Researcher: The target is DNA mimic protein DMP19 C-terminal domain-containing protein, from Pseudomonadota.

Target sequence: MSITNSPTWAQLEARWGHGFDTLLAQEQEAIALWWLEAETMNGRLDQYFWNSAGDQALIALRGLHALHMPVTAKAFGDALALFGPHYPERRDARMEVLEALEAAHGEDLFEAPSRLIQDLPEDFVQAALDRLTELYRHL

Starting antibody Fv: VH: QVQLVQSGAEVKKPGASVKVSCKAFGYTFTSFSMHWVRQAPGQGLEWVGWIARNGTVARYAQKFQGRVTMTRDTSISTAYMELSRLRSDDTAVYYCARLGPYYPRNYFEYWGQGTMVTVSS VL: DIQMTQSPSSVSASVGDRVTIACQASQSIYSDLNWYQQRPGKAPQLLIYKASTLQSGVPSRFSGSGSGTDFTLTINSLQPEDFATYYCQQNEDIISTFGGGTKLEIK

Folding the sequences together gives this model.
Amino acid sequence: MSITNSPTWAQLEARWGHGFDTLLAQEQEAIALWWLEAETMNGRLDQYFWNSAGDQALIALRGLHALHMPVTAKAFGDALALFGPHYPERRDARMEVLEALEAAHGEDLFEAPSRLIQDLPEDFVQAALDRLTELYRHL
Amino acid sequence: QVQLVQSGAEVKKPGASVKVSCKAFGYTFTSFSMHWVRQAPGQGLEWVGWIARNGTVARYAQKFQGRVTMTRDTSISTAYMELSRLRSDDTAVYYCARLGPYYPRNYFEYWGQGTMVTVSS
Amino acid sequence: DIQMTQSPSSVSASVGDRVTIACQASQSIYSDLNWYQQRPGKAPQLLIYKASTLQSGVPSRFSGSGSGTDFTLTINSLQPEDFATYYCQQNEDIISTFGGGTKLEIK
Repeated sequence: MSITNSPTWAQLEARWGHGFDTLLAQEQEAIALWWLEAETMNGRLDQYFWNSAGDQALIALRGLHALHMPVTAKAFGDALALFGPHYPERRDARMEVLEALEAAHGEDLFEAPSRLIQDLPEDFVQAALDRLTELYRHL
Repeated sequence: QVQLVQSGAEVKKPGASVKVSCKAFGYTFTSFSMHWVRQAPGQGLEWVGWIARNGTVARYAQKFQGRVTMTRDTSISTAYMELSRLRSDDTAVYYCARLGPYYPRNYFEYWGQGTMVTVSS
Repeated sequence: DIQMTQSPSSVSASVGDRVTIACQASQSIYSDLNWYQQRPGKAPQLLIYKASTLQSGVPSRFSGSGSGTDFTLTINSLQPEDFATYYCQQNEDIISTFGGGTKLEIK
């Protein structure tokens, strides 16, 4: 079953069409978490970090904390920490760091945190949508 | 060996729906997403959408939004694409395709043989 | 959506020729560009990924170059089996866009 068929998601997509930066924090978090799941389920976290979805990684982490997703937040946070104390939000900078990390540590660097997220111990996208459903009920 | 085997050719009238299947062999079906790409006769490749490995997330190209639904049945390692309200310009070969396992191999590594869908009045 | 413009749409060449095919993205896609070969009646097959890396088993006469918005596929010393249609594809995220294709025909 696809979460993107929900009425809440349809409303979010309509509002997203006016620009990501115009969205509420909870809306941005839902989008960031959707991309985190989508990219990680399509590949591993190295795919997520290489792709443009990785620009939103800090927004995704905030969403995991706000939604009380501690297993996922721990795994994702451990992966973020590999980039050092300042996560490169700009894709070109992040791509350079990622290439250096893989050259230094090998291609399985992100295997363990990726598996944890892929096991979906917490349904964080559904939780984000449930929060938006409540928000939209009162707008 | 990885293999994607699709359902047979379909002939449909405008306004009908079609559901194309793609059965996977030679890998752990639930470890990979599935993409769909189409090609009208004499035309280029056009991405239709994808469905996540667990079936909970899907994304479609904007021109197909509202008309396409992608699903999967993990018990028989099969992905489906259903396109509704068919038009003559939906006449195409529809391919299922699987990406490689992760970056940098996130390209379409395996393709089904294609399913011709013909929409004619 | 990122638009991919591929040129030329067709080219006629002889065995032994050098052929260059161009692909341009509407915005920077860094090196997230793949090249596919499609023979008539067959599904596409990957040739090059990450702009310049040859897929295993692809002959060294194929090469890719470029980054950002401008990319090139080059085939040196064409062989009879190279007459096919070639597509570029951006994969900057899971939403993919293909170029319009370049049909390479025997002269």

Modeller: All structures and binding effects here are computed predictions, not laboratory measurements.

Researcher: The first step is H:Tyr102 to Arg, numbering sequentially along each chain, with H: and L: marking the antibody's heavy and light chains and target residues unprefixed. The tyrosine rests against the target's Arg44. What happens?

Modeller: The variant is a better predicted binder and becomes the incumbent, the design that later steps build on. The arginine forms a salt bridge with Glu107, which may outweigh hydrogen bonds lost elsewhere.

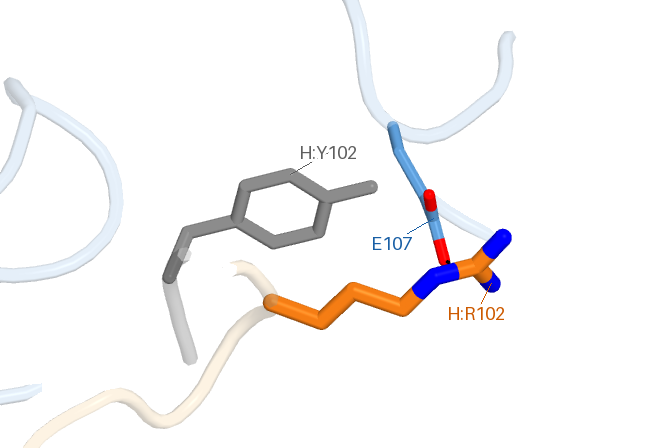
H:Tyr102 to Arg near Glu107, with the old binder overlaid on the new pose, the old side chain gray, the new orange and target residues blue. In every panel, a dashed line is a polar contact in that particular model; the text follows the consensus of the predictions, so the two can differ.

Researcher: H:Arg53 lies against Gln118 and hydrogen-bonds to it. What about H:Arg53 to Lys?

Modeller: Predicted binding is about level, so arginine stays. Lysine retains the charge and the hydrogen bond, though it sits near the similarly charged Arg115.

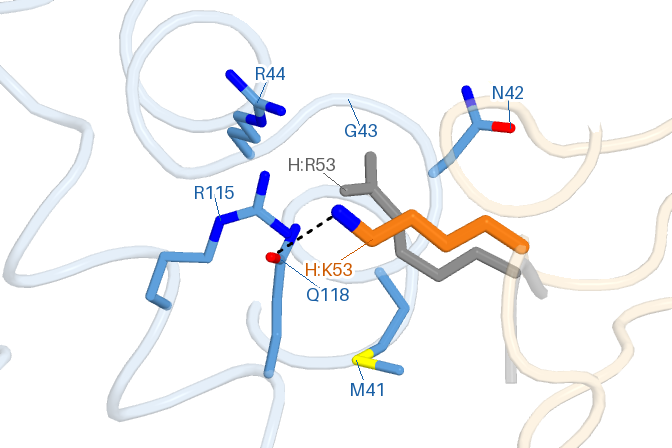
H:Arg53 to Lys near Arg115 and Gln118.

Researcher: And L:Glu92 to Ile with L:Ile94 to Arg? The glutamate pairs with Arg91 and bonds to Ser52; the isoleucine contacts Trp35, Ala38 and Asn42, its backbone bonding to Glu39.

Modeller: That is a far poorer predicted binder, and both are dropped. No reliable pose emerges, so the new contacts are unknown, and neither substitution can be blamed alone.

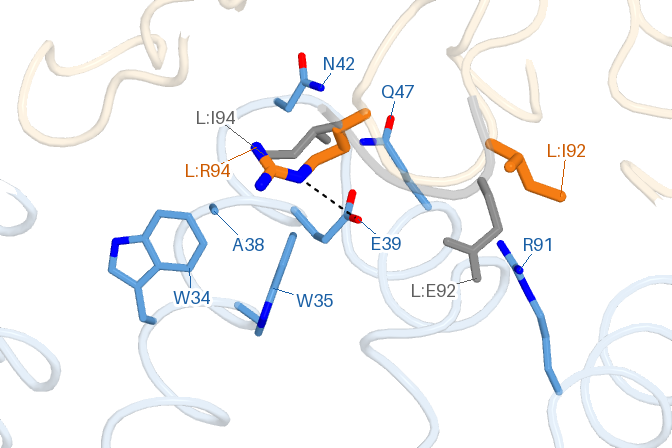
L:Glu92 to Ile and L:Ile94 to Arg, with Trp35, Asn42 and Arg91.

Researcher: What does L:Ile94 to Lys do alone, starting from those same contacts?

Modeller: It gives a poorer predicted binder, so isoleucine remains. Lysine keeps only the Trp35 contact, suggesting that a branched hydrophobic side chain fits this helical surface better than a long charged one.

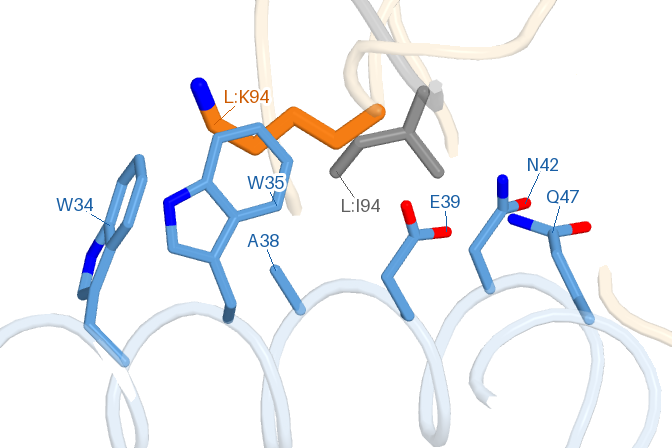
L:Ile94 to Lys near Trp35, Ala38, Glu39 and Asn42.

Researcher: H:Arg105 has no consistent target contact. How does H:Arg105 to Asn fare?

Modeller: The prediction is essentially unchanged, and the incumbent stands. Asparagine finds no steady partner either, which probably explains the tie.

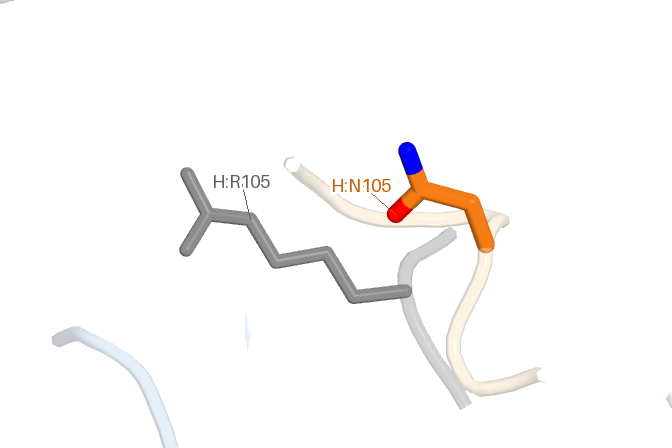
H:Arg105 to Asn, with the old binder overlaid on the new pose and no target residue close enough to draw.

Researcher: Next is H:Leu99 to Ile, where the leucine only grazes Asn42.

Modeller: This is a better predicted binder and the new incumbent. Isoleucine also just brushes Asn42, so the benefit may be indirect: H:Ser33 gains a hydrogen bond to the Asn42 backbone, H:Val57 meets Met41, and H:Arg102 pairs with the target's Glu102.

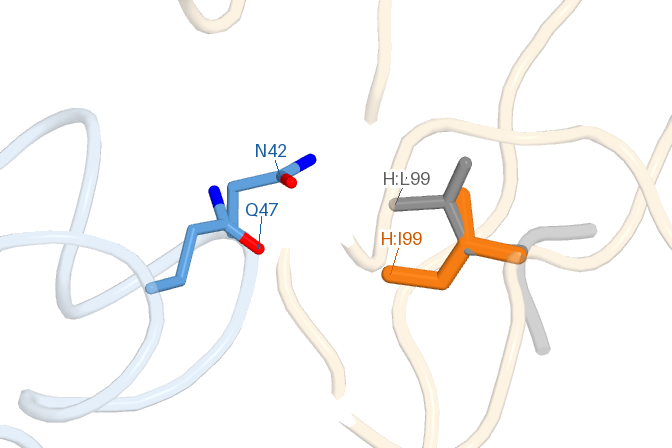
H:Leu99 to Ile near Asn42 and Gln47.

Researcher: H:Arg59 lies against Trp34 and Ala38 and forms a salt bridge with Glu37. What of H:Arg59 to Asn?

Modeller: It is neither a better nor a poorer predicted binder, and is not kept. Asparagine touches only Trp34, so the salt bridge seems dispensable.

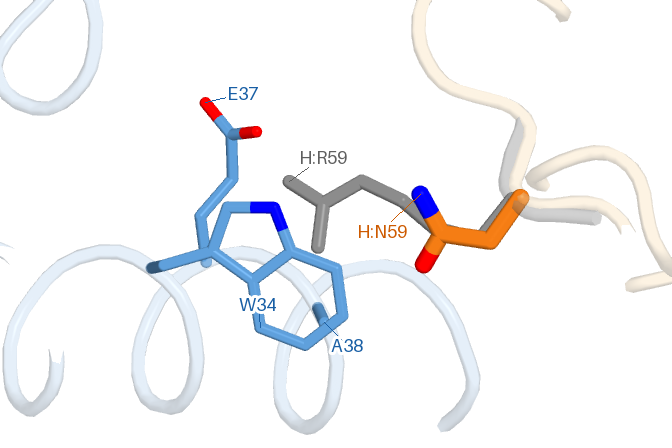
H:Arg59 to Asn near Trp34, Glu37 and Ala38.

Researcher: And H:Thr56 to Leu? The threonine scarcely reaches Met41 and Leu120.

Modeller: A better predicted binder results and takes over as incumbent. Leucine settles against Leu120, plausibly burying more hydrophobic surface. Elsewhere H:Arg53 gains a salt bridge with Glu111, while L:Lys50 loses one with Glu99.

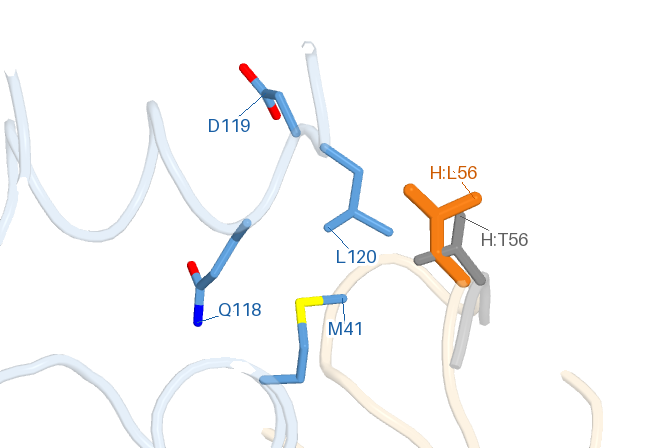
H:Thr56 to Leu near Met41 and Leu120.

Researcher: Now H:Arg102 to Glu comes with L:Glu92 to Asp. The arginine pairs with the target's Glu102 and Glu107; L:Glu92 pairs with Arg91 and bonds to Asn51 and Ser52.

Modeller: Together they make a better predicted binder, and both carry forward. H:Glu102 has no stable contact, and L:Asp92 keeps only the Arg91 salt bridge. However, H:Pro104 now meets Gln47, and H:Arg105 bonds to Gly43 and Gln47. That heavy-chain loop may sit better, but the credit cannot be divided between the substitutions.

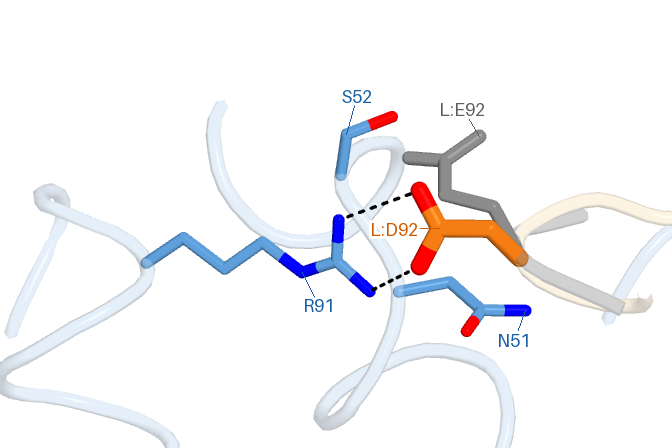
L:Glu92 to Asp near Asn51, Ser52 and Arg91.

Researcher: What about H:Ser33 to Gln with H:Arg53 to Gln? The serine bonds to the backbone of Met41 and Asn42. The arginine engages Glu111 and Gln118, close to the positive Arg44 and Arg115.

Modeller: The pair yields a poorer predicted binder and is discarded. H:Gln33 bonds to Asn42 but not Met41, H:Gln53 hardly reaches the target, and H:His35 loses its bond to Asn42. Either substitution could be responsible.

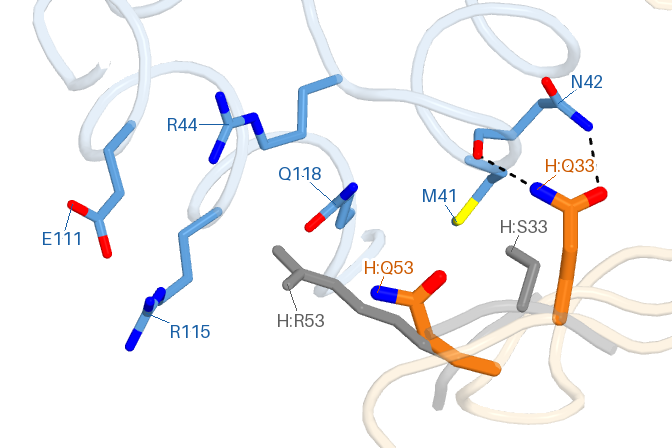
H:Ser33 to Gln and H:Arg53 to Gln, with Met41, Asn42, Glu111 and Gln118.

Researcher: H:Arg59 still contacts Trp34, Ala38 and Glu37. How does H:Arg59 to Glu do?

Modeller: It is a far poorer predicted binder, so arginine stays. Glutamate hydrogen-bonds to Ser2, Thr4 and Trp34, but brings negative charge toward Glu37. Since neutral asparagine is tolerated earlier, repulsion is a likelier cause than the missing salt bridge.

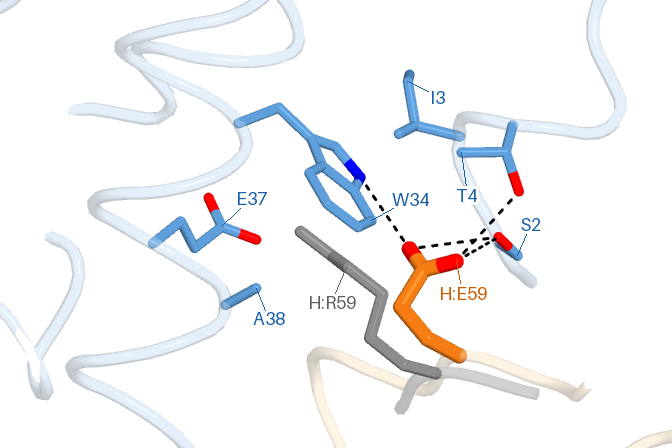
H:Arg59 to Glu near Ser2, Thr4, Trp34 and Glu37.

Researcher: And H:Pro101 to Val, where the proline just skims Arg44?

Modeller: Valine makes a poorer predicted binder and is left out. It only brushes Glu107, so contacts explain little; proline's rigidity may help shape the loop.

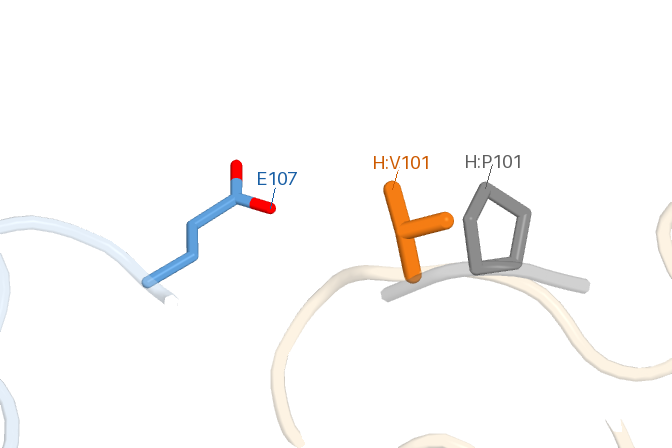
H:Pro101 to Val near Glu107.

Researcher: L:Asp92 holds the salt bridge with Arg91. What follows from L:Asp92 to Leu?

Modeller: A far poorer predicted binder, leaving the incumbent in place. Leucine makes only glancing contact with Asn51, Ser52 and Arg91. Losing the charge pair is the likely cause, consistent with the earlier double substitution that puts isoleucine here.

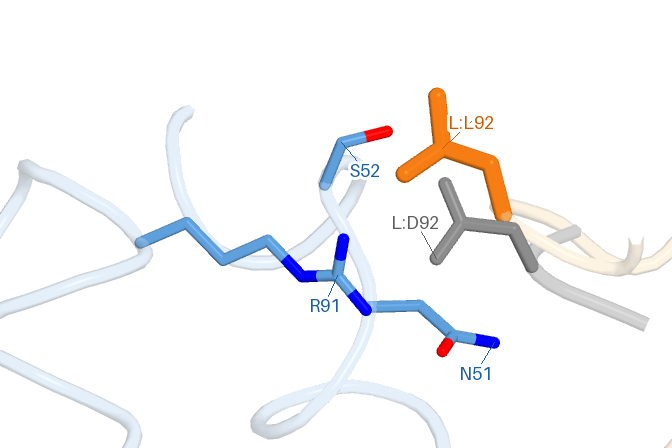
L:Asp92 to Leu near Asn51, Ser52 and Arg91.

Researcher: H:Pro104 nestles against Gln47 and Trp50. What about H:Pro104 to Ala?

Modeller: The result is a poorer predicted binder, so proline is retained. Alanine hardly reaches either residue, and neighbouring H:Tyr103 loses its packing on both. The proline ring probably supplies contact and positions the tyrosine too.

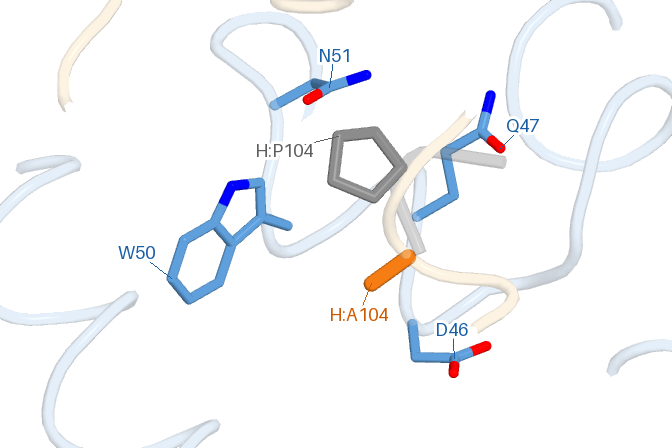
H:Pro104 to Ala near Asp46, Gln47 and Trp50.

Researcher: How does H:Arg53 to Lys fare on this incumbent, where the arginine reaches Glu111 as well as Gln118?

Modeller: This time it is a poorer predicted binder, and is set aside. Lysine keeps the Gln118 bond but misses Glu111, and H:Ser33 loses its bonds to the target backbone. The same substitution can evidently act differently as its surroundings change.

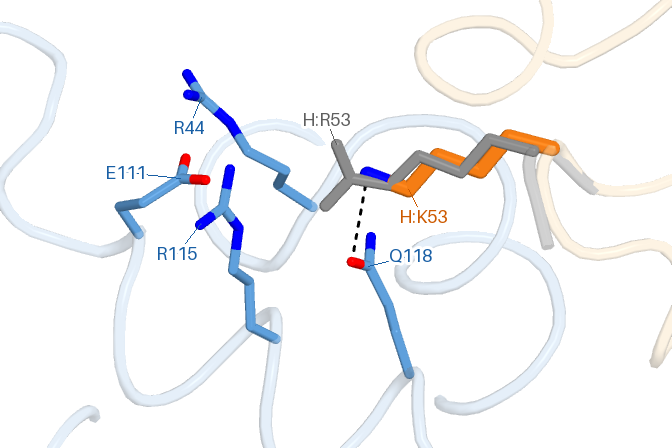
H:Arg53 to Lys near Arg44, Glu111, Arg115 and Gln118.

Researcher: And H:Arg53 to Pro, from the same starting contacts?

Modeller: Predicted binding holds roughly steady, and the incumbent is unchanged. Proline merely grazes Met41, and the Glu111 bridge and those H:Ser33 bonds vanish again, so these losses alone cannot explain the lysine result. Removing positive charge near Arg44 and Arg115 may compensate here.

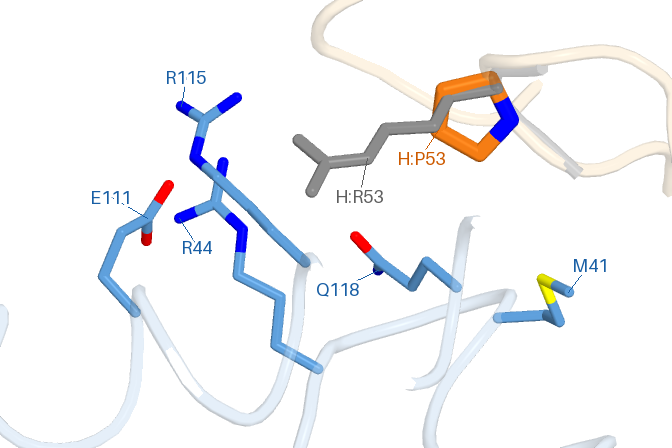
H:Arg53 to Pro near Met41, Arg44, Glu111 and Arg115.

Researcher: H:Ala52 sits against Met41. What does H:Ala52 to Met do?

Modeller: It produces a far poorer predicted binder and is rejected. The complex cannot be placed with confidence, so crowding against Met41 is only a plausible guess.

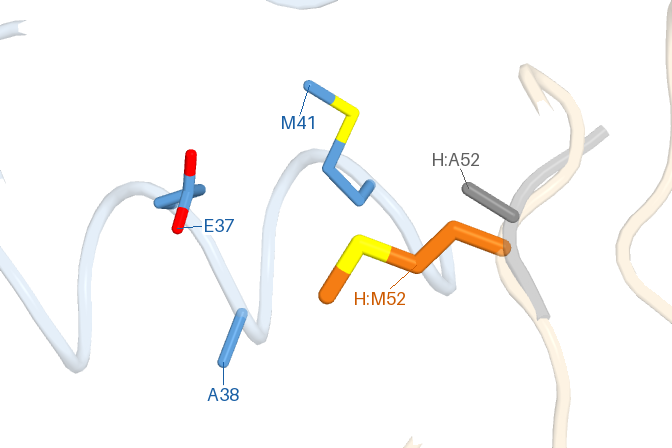
H:Ala52 to Met near Glu37, Ala38 and Met41.

Researcher: Which design is best overall?

Modeller: The incumbent carrying H:Thr56 to Leu, H:Leu99 to Ile, H:Tyr102 to Glu and L:Glu92 to Asp. It is a far better predicted binder than the start, with a confidently modelled interface.

Final sequence: VH: QVQLVQSGAEVKKPGASVKVSCKAFGYTFTSFSMHWVRQAPGQGLEWVGWIARNGLVARYAQKFQGRVTMTRDTSISTAYMELSRLRSDDTAVYYCARIGPEYPRNYFEYWGQGTMVTVSS VL: DIQMTQSPSSVSASVGDRVTIACQASQSIYSDLNWYQQRPGKAPQLLIYKASTLQSGVPSRFSGSGSGTDFTLTINSLQPEDFATYYCQQNDDIISTFGGGTKLEIK

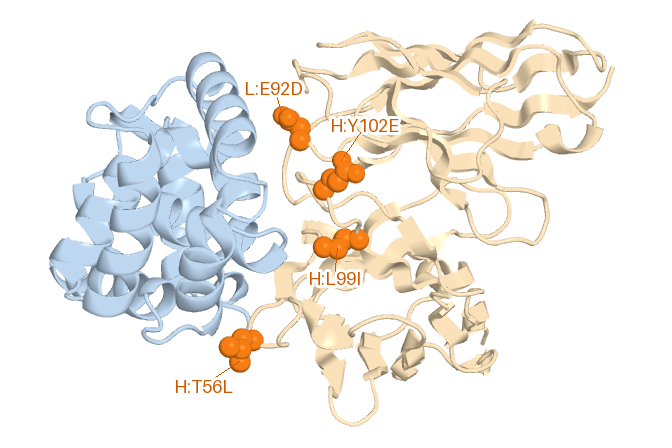
The whole final complex, target pale blue and binder pale orange, with side chains that differ from the start as orange spheres.

Researcher: What does this target want from a binder?

Modeller: The predictions favor hydrophobic packing along the target helix from Trp34 to Asn42, supplied by H:Trp50, H:Val57, L:Ile94 and a small H:Ala52, with hydrogen bonds from H:Ser33 and H:His35. They also favor leucine at H:56 against Leu120, and isoleucine at H:99.

Arg91 calls for an acidic side chain at L:92, alongside L:Asp32 and L:Tyr30. The target's Gln47 and Trp50 suit the rings of H:Tyr103 and H:Pro104, in a loop that also prefers proline at H:101. Salt bridges from H:53, H:59 and H:102 appear negotiable.

The predictions argue against negative charge at H:59, bulk at H:52, a hydrophobic side chain at L:92 and a long positive one at L:94.